Interviewer: What is the target?

Designer: It is a Flp pilus-assembly TadG-like N-terminal domain-containing protein from Nocardiopsis, possibly just one domain of it. The site spans a helix bearing aromatic and acidic side chains, plus neighbouring strands and loops that present arginines.

Interviewer: The target sequence is: MVFVMVLAVVQVGLWAHAQHRAQTVASQALSAARAFDGSTFAAYERAEQAHDQLGGSVLRAMRVEADRNADQARVRVSGQAPSLLPGARVPVSSEVSGPVERLAP

The binder is a nanobody, starting as: QLQLVESGGGLVQPGGSLRLSCEASGFTSISDTDYWYRQAPGKQRELVAFITGIDERAYADSVKGRFTISRDNAKNTVYLQMNSLRPEDTAIYYCVTVVLVDGDFDRYWGKGTPVTVSS

Computed backbone of the complex, before any changes:
Amino acid sequence: MVFVMVLAVVQVGLWAHAQHRAQTVASQALSAARAFDGSTFAAYERAEQAHDQLGGSVLRAMRVEADRNADQARVRVSGQAPSLLPGARVPVSSEVSGPVERLAP
Amino acid sequence: QLQLVESGGGLVQPGGSLRLSCEASGFTSISDTDYWYRQAPGKQRELVAFITGIDERAYADSVKGRFTISRDNAKNTVYLQMNSLRPEDTAIYYCVTVVLVDGDFDRYWGKGTPVTVSS
């Protein structure tokens, strides 16, 4: 009984860590997508760089979606937290958006 | 059992062309996004090109106009046509695919194929 409870707490911790990682990667990618000279390519590139720099074992099977129009940029990062049960999936995701930067008139 | 196999790399002279292929075996689900990366010796891995599930394509500034990404869904194969190759394109090229499997996206890396551009 106690060991099952400890494993559950650890699993929640792994989920929370992966969720925060997804938020961090998404926020960094959004900065690239929001830049006045930014692009969806820049957002994808930044997300991959951040994922590599921060270590890929925390957030597995990362997927990035990025959109940018004249007014808004949006990035969604999703993936899976490590699971203590083999074969089980523990999904996480974070979506952030913000206005595209403009050069002052 | 999902595997990615790159092919088409090799040695080529500057100005030459190569076509890289990345064949996915064991994929029975919808491909979401496919990427080509490269990593030169002593440098960080960089994103070269990607193609989305709606066939939107994007390229790094360093390869625009020279490289073309394409996909043949019937063959589960992604291609990178590399024209006007330069010595700075020398690297190991990797394909990466994100696939929808049982309602979740999974991410797979190929083993890499070396490309050398040299006189």
């Amino acid at each position: 009984m106690v060991f099952v409870m400890v494993l559950a707490v650890v699993q929640v911790g792994l989920w929370a860590h992966a969720q925060h990682r997804a938020q961090t990667v998404a926020s960094q990618a959004l900065s690239a997508a929001r830049a006045f000279d930014g692009s969806t390519f820049a957002a994808y590139e930044r997300a991959e760089q951040a994922h590599d720099q921060l270590g890929g074992s925390v957030l597995r099977a990362m997927r990035v979606e990025a959109d940018r129009n004249a007014d808004q940029a949006r990035v969604r990062v999703s993936g899976q937290a490590p699971s203590l049960l083999p074969g089980a999936r523990v999904p996480v995701s974070s979506e952030v958006s913000g206005p595209v930067e403009r050069l002052a008139p | 059992q999902l595997q990615l196999v790159e092919s088409g790399g090799g040695l080529v002279q500057p100005g030459g062309s190569l076509r890289l292929s990345c064949e996915a075996s064991g994929f029975t689900s919808i491909s979401d996004t496919d990427y080509w990366y490269r990593q030169a010796p002593g440098k960080q891995r960089e994103l070269v090109a990607f193609i989305t599930g709606i066939d939107e394509r994007a390229y790094a500034d360093s390869v625009k106009g020279r490289f073309t990404i394409s996909r043949d869904n019937a063959k589960n194969t992604v291609y990178l046509q590399m024209n006007s190759l330069r010595p700075e394109d020398t690297a190991i090229y990797y394909c990466v695919t994100v696939v929808l499997v049982d309602g979740d996206f999974d991410r797979y890396w190929g083993k890499g194929t070396p490309v050398t551009v040299s006189s």

Numbering is sequential along each chain, with no antibody scheme. How do they meet?

Designer: Nothing here is measured in a lab: structures and outcomes alike are computed. Binder residues Tyr35, Leu47 and Phe50 cover the target's Phe41 and Tyr44 patch, while binder Tyr37, Arg45 and Arg107 meet the helix's acids. Aspartates in the binding loops CDR1 and CDR3 pair with target Arg63 and Arg89.

Interviewer: Is binding up, down or flat after the binder mutation Ala58Gly?

Designer: Up, by prediction, so this mutant becomes the current lead. Ala58 in CDR2 rests against target Phe41, whereas glycine only grazes it. Losing the methyl group may let the ring settle more comfortably, or let the binder's backbone adjust.

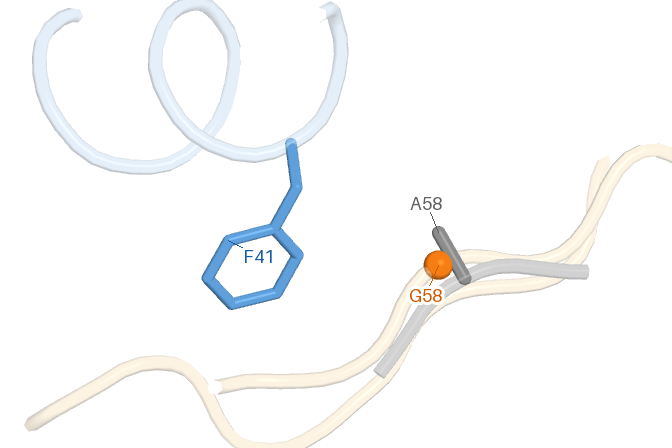
Ala58Gly beside target Phe41, with the old side chain gray, the new residue orange and target residues blue. Each close-up shows one of several predicted models, with close polar atoms joined by dashes; the discussion ignores those that don't recur across predictions.

Interviewer: Does Gly58Met/Asp102Glu raise, lower or preserve binding?

Designer: It lowers predicted binding sharply. In the current lead, Gly58 skims target Phe41 and Asp102 in CDR3 forms a salt bridge with target Arg89. The mutant has no reliable placement. Methionine may crowd the ring, but the two mutations cannot be judged separately.

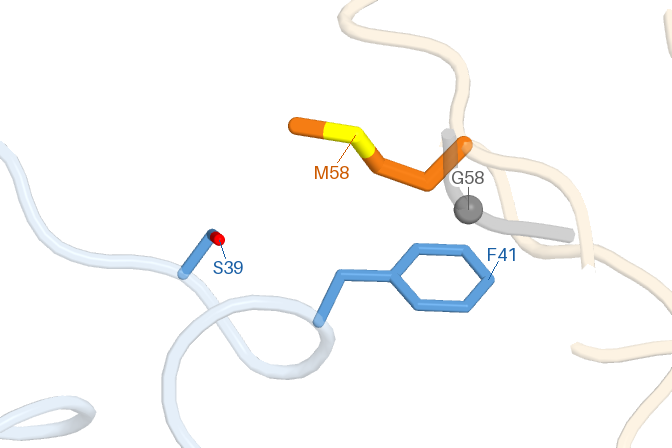
Gly58Met with target Ser39 and Phe41.

Interviewer: Does Arg107Gly weaken or strengthen binding?

Designer: It is predicted to weaken it greatly. Arg107 in CDR3 pairs with target Glu48, lies against Ala61 and hydrogen-bonds to the backbone of Met62. Glycine has no side chain for any of these jobs, which probably explains why no convincing complex emerges.

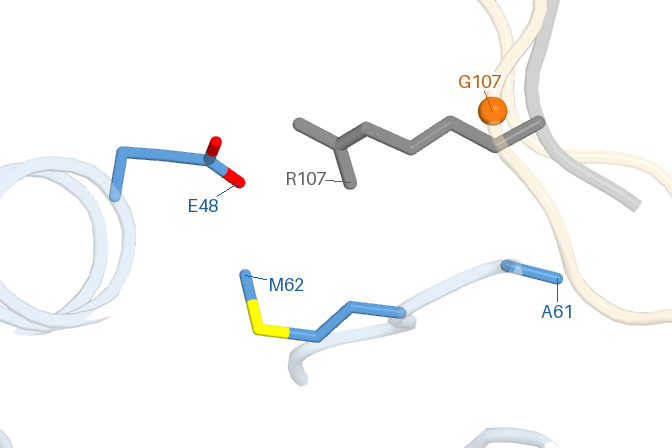
Arg107Gly, overlaid on the current lead's pose, with target Glu48, Ala61 and Met62.

Interviewer: What is the verdict on Asp32Thr?

Designer: Strongly detrimental, as modelled. Asp32 in CDR1 makes a salt bridge with target Arg63, and with threonine the binder's position becomes uncertain. A hydroxyl can hydrogen-bond but carries no charge, suggesting that polarity alone is insufficient here.

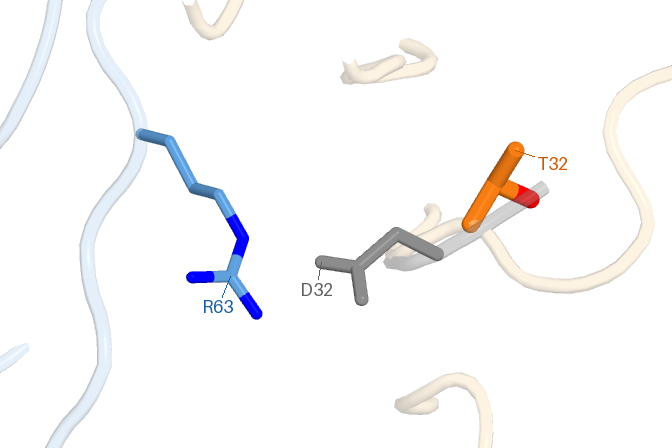
Asp32Thr, overlaid on the current lead's pose, with target Arg63.

Interviewer: How does Arg107Phe alter the interaction?

Designer: The predicted interaction is greatly diminished, with no dependable docking. Phenylalanine offers bulk, but cannot replace arginine's bonds to target Glu48 and the Met62 backbone. Taken with the glycine mutant, this suggests that the position needs charge and hydrogen-bond donors.

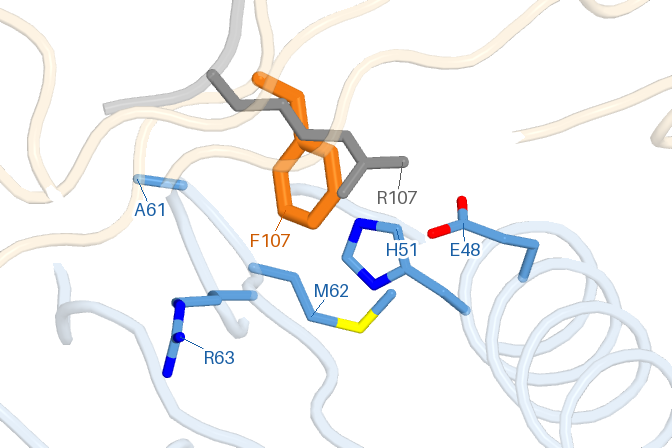
Arg107Phe, overlaid on the current lead's pose, with target Glu48, His51, Ala61, Met62 and Arg63.

Interviewer: Would Tyr35Gly tighten or loosen the grip on the target?

Designer: It is expected to loosen it severely. Tyr35 in CDR1 leans against target Tyr44, and the mutant finds no clear binding arrangement. Removing the ring probably leaves a gap, and glycine may also make the backbone too flexible.

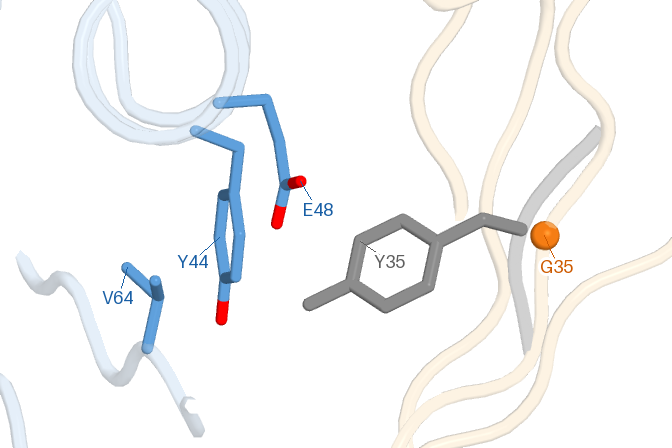
Tyr35Gly, overlaid on the current lead's pose, with target Tyr44, Glu48 and Val64.

Interviewer: Up, down or flat after Asp106Phe?

Designer: Far down in the prediction, with no trustworthy placement. In the current lead, Asp106 of CDR3 only brushes target Ala61 and Gln80, so its contacts do not explain such a loss. It does pair with target Arg89 in the starting design, so a large nonpolar ring may be a poor match for these surroundings.

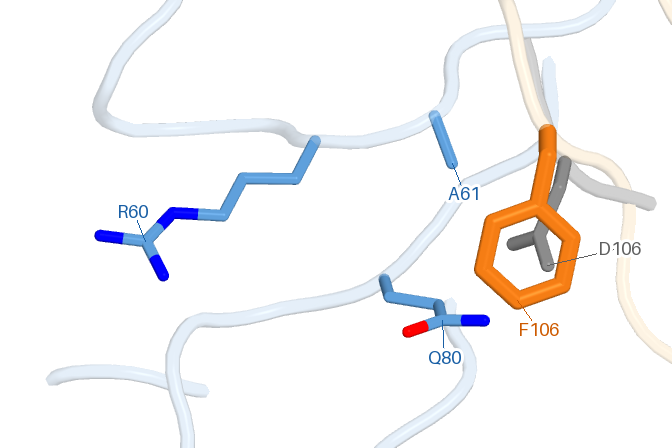
Asp106Phe with target Arg60, Ala61 and Gln80.

Interviewer: Does Gly58Asp raise, lower or preserve binding?

Designer: It lowers computed binding drastically. Glycine sits at the edge of target Phe41, while the aspartate mutant cannot be placed with confidence. A charged group beside that ring may be costly, and the alanine and methionine results are also consistent with limited room.

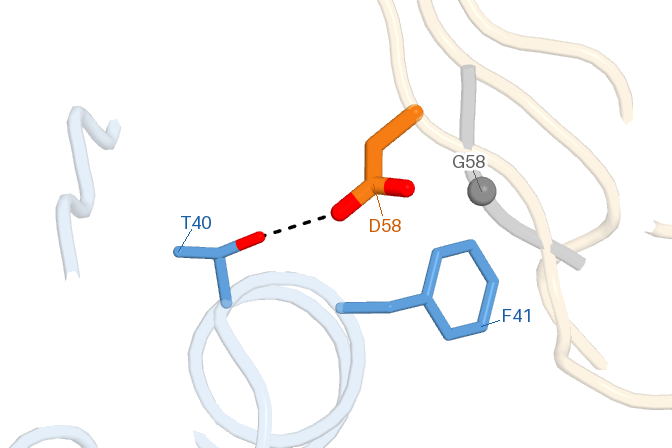
Gly58Asp with target Thr40 and Phe41.

Interviewer: Does Asp104Leu weaken or strengthen binding?

Designer: It strengthens predicted binding greatly, and joins Ala58Gly in the current lead. Asp104 in CDR3 lies against target Arg89 and forms a salt bridge with it. Leucine gives up that bridge, but nestles against both Arg89 and Pro91 of the target, and a backbone hydrogen bond links it to Arg89. Binder Val101 gains a backbone hydrogen bond with that arginine too.

Proline and the stem of arginine both offer nonpolar surface. Covering it, with the added hydrogen bonds, apparently outweighs the lost charge pair.

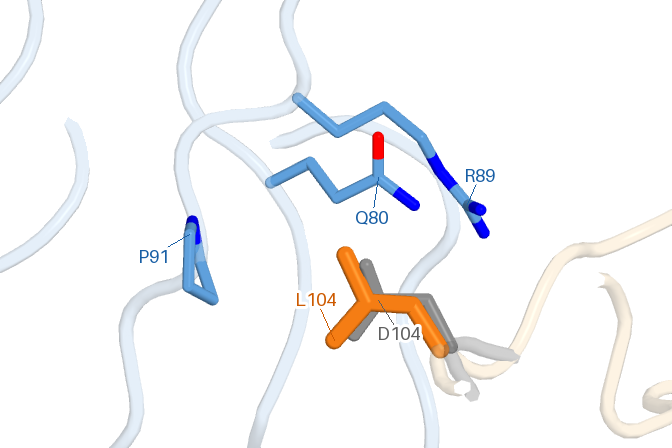
Asp104Leu with target Gln80, Arg89 and Pro91.

Interviewer: And the verdict on Tyr59Phe/Phe105Leu?

Designer: Highly detrimental, by prediction. Tyr59 in CDR2 hardly reaches target Phe41, whereas Phe105 in CDR3 presses on target Arg63 and has a backbone hydrogen bond with Gln80. The mutant has no settled placement. Losing the flat ring against arginine is a plausible cause, though neither mutation is isolated.

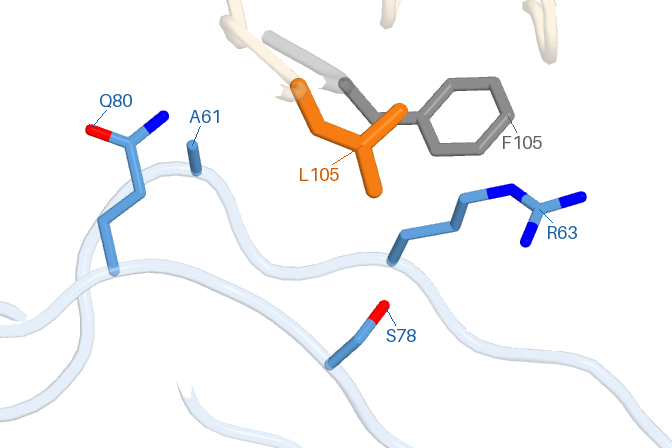
Phe105Leu with target Ala61, Arg63, Ser78 and Gln80.

Interviewer: How does Tyr35Ile change the interaction?

Designer: The modelled interaction is diminished. The binder still docks, but isoleucine loses tyrosine's contact with target Tyr44 and merely grazes Glu48. A branched hydrophobic side chain seems to lack the reach or shape of the ring.

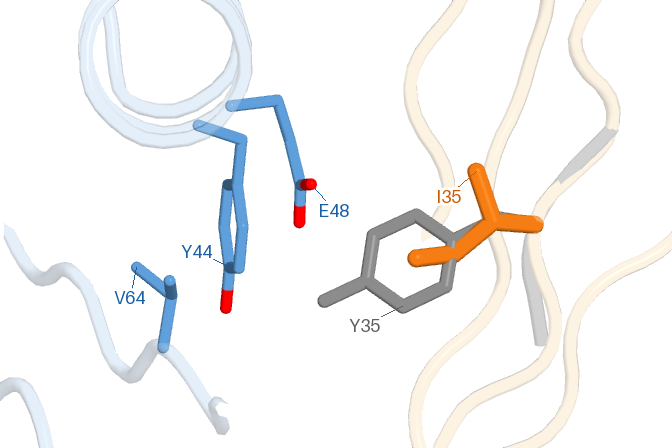
Tyr35Ile with target Tyr44, Glu48 and Val64.

Interviewer: Would Gly58Leu/Arg107Ser tighten or loosen the grip?

Designer: Loosen it greatly, the prediction says, leaving no credible docking. Leucine adds bulk where glycine skims target Phe41, and serine is too short to reproduce arginine's links to target Glu48, Ala61 and Met62. Either or both could be responsible.

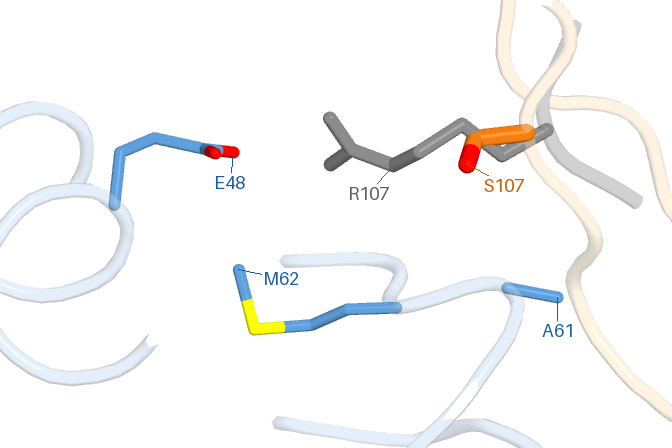
Arg107Ser, overlaid on the current lead's pose, with target Glu48, Ala61 and Met62.

Interviewer: Is binding up, down or flat with Ile54Asp/Asp106Glu?

Designer: Up, as computed, and both mutations enter the current lead. In the Leu104 design, Asp106 hydrogen-bonds to target Gln80 and pairs with Arg89. Glutamate, one carbon longer, keeps both contacts and adds a salt bridge to target Arg60.

Position 54 in CDR2 has no consistent target contact before or after, and binder Glu56 now sits near target Asp67, a potentially repulsive pairing. The extra bridge is a reasonable explanation for the gain, but a contribution from Asp54 cannot be excluded.

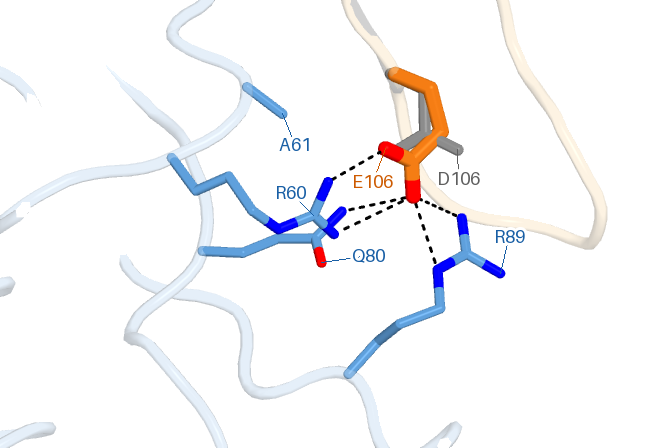
Asp106Glu with target Arg60, Ala61, Gln80 and Arg89.

Interviewer: Does Val101Glu raise, lower or preserve binding?

Designer: It roughly preserves predicted binding, and the current lead keeps valine. Either residue at this CDR3 position has a backbone hydrogen bond with target Arg89, a contact that probably depends little on the side chain. The new acid gains no salt bridge despite the nearby arginine.

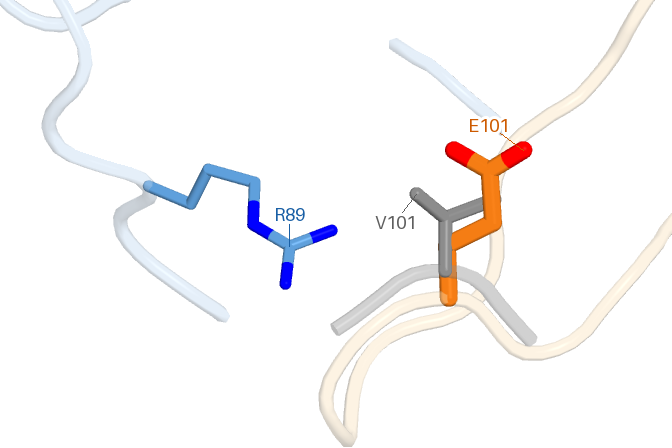
Val101Glu with target Arg89.

Interviewer: Does Tyr35Thr/Glu106Trp weaken or strengthen binding?

Designer: It weakens modelled binding severely, and the arrangement of the complex becomes uncertain. Threonine removes the ring that meets target Tyr44, while tryptophan removes the acid that engages target Arg60, Arg89 and Gln80. Both echo earlier losses at these positions, but their shares are unknown.

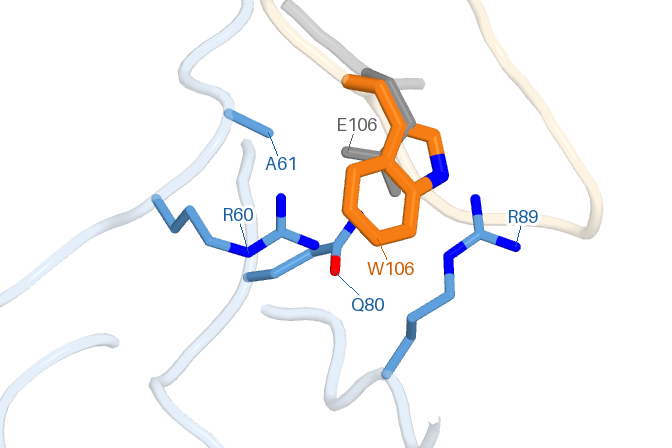
Glu106Trp, overlaid on the current lead's pose, with target Arg60, Ala61, Gln80 and Arg89.

Interviewer: What is the verdict on Tyr59Trp?

Designer: About neutral in the prediction, so tyrosine stays. Both rings make only glancing contact with target Phe41. The position appears peripheral enough to accept a larger aromatic group without profiting from it.

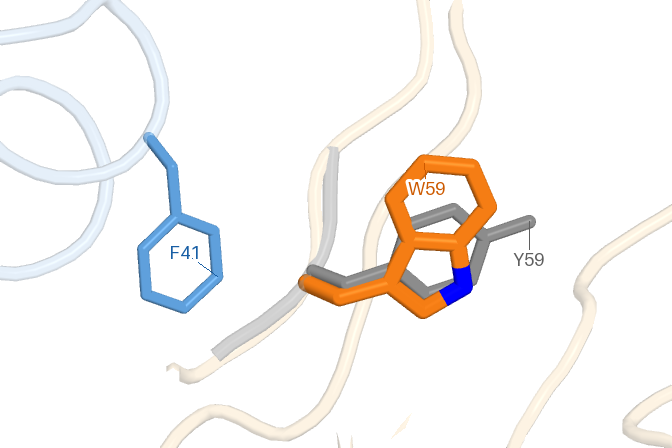
Tyr59Trp with target Phe41.

Interviewer: What does Phe105Asp do to the interaction?

Designer: The computed interaction is greatly diminished. Phenylalanine lies along target Arg63 and has a backbone hydrogen bond with Gln80, whereas aspartate leaves the binder without a reliable position. An acid could in principle pair with that arginine, but binder Asp32 already does so. What this position supplies is probably a broad, flat surface.

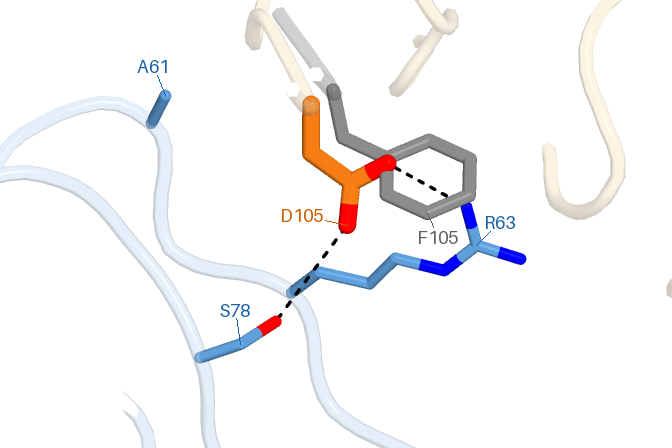
Phe105Asp with target Ala61, Arg63 and Ser78.

Interviewer: Would Phe50His tighten or loosen the grip?

Designer: Likely neither, by prediction, and the current lead keeps phenylalanine. Histidine at this CDR2 position still rests against target Phe41 and Tyr44, so a smaller, more polar ring seems adequate. Binder Glu56 loses both a hydrogen bond to target Thr40 and its closeness to the like-charged Asp67, changes that may offset each other.

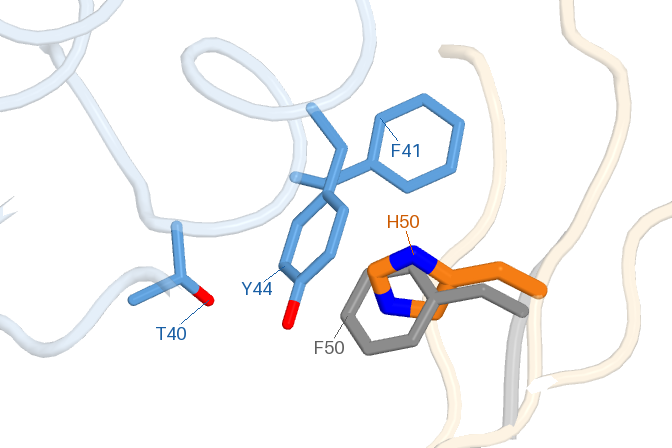
Phe50His with target Thr40, Phe41 and Tyr44.

Interviewer: Which design ranks best overall?

Designer: The one carrying Ile54Asp/Ala58Gly/Asp104Leu/Asp106Glu. It has a confidently modelled interface and ranks far above the start in predicted binding.

Its sequence is: QLQLVESGGGLVQPGGSLRLSCEASGFTSISDTDYWYRQAPGKQRELVAFITGDDERGYADSVKGRFTISRDNAKNTVYLQMNSLRPEDTAIYYCVTVVLVDGLFERYWGKGTPVTVSS

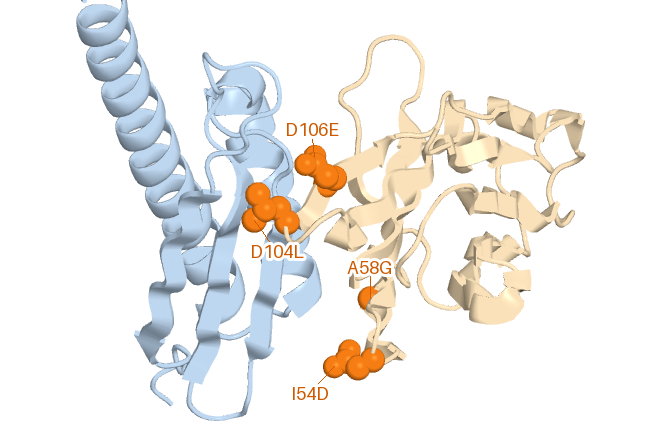
The whole complex, with the target pale blue, the binder pale orange and Ile54Asp/Ala58Gly/Asp104Leu/Asp106Glu marked by orange spheres.

Interviewer: What does this target want from a binder?

Designer: The predictions favor matched charges combined with close packing. On the charged side, that means binder Arg107 for target Glu48 and the Met62 backbone, binder Asp32 for target Arg63, and an acid at binder position 106, where glutamate reaches both Arg60 and Arg89 of the target.

For packing, they favor binder Tyr35 against target Tyr44, binder Phe105 against target Arg63, and binder Leu104 against target Arg89 and Pro91. Beside target Phe41, glycine fares best at binder position 58, while either phenylalanine or histidine serves at 50. The binder's framework residues Tyr37, Arg45 and Leu47 also meet the helix, although no mutant tests them. Binder positions 59 and 101 each tolerate a substitution without gain.

The predictions argue against bulk or negative charge at binder position 58, removing the rings at 35 and 105, and putting uncharged residues at 32, 106 or 107. They also discourage answering every target arginine with another acid: at 104 and 105, they favor a nonpolar side chain lying against it.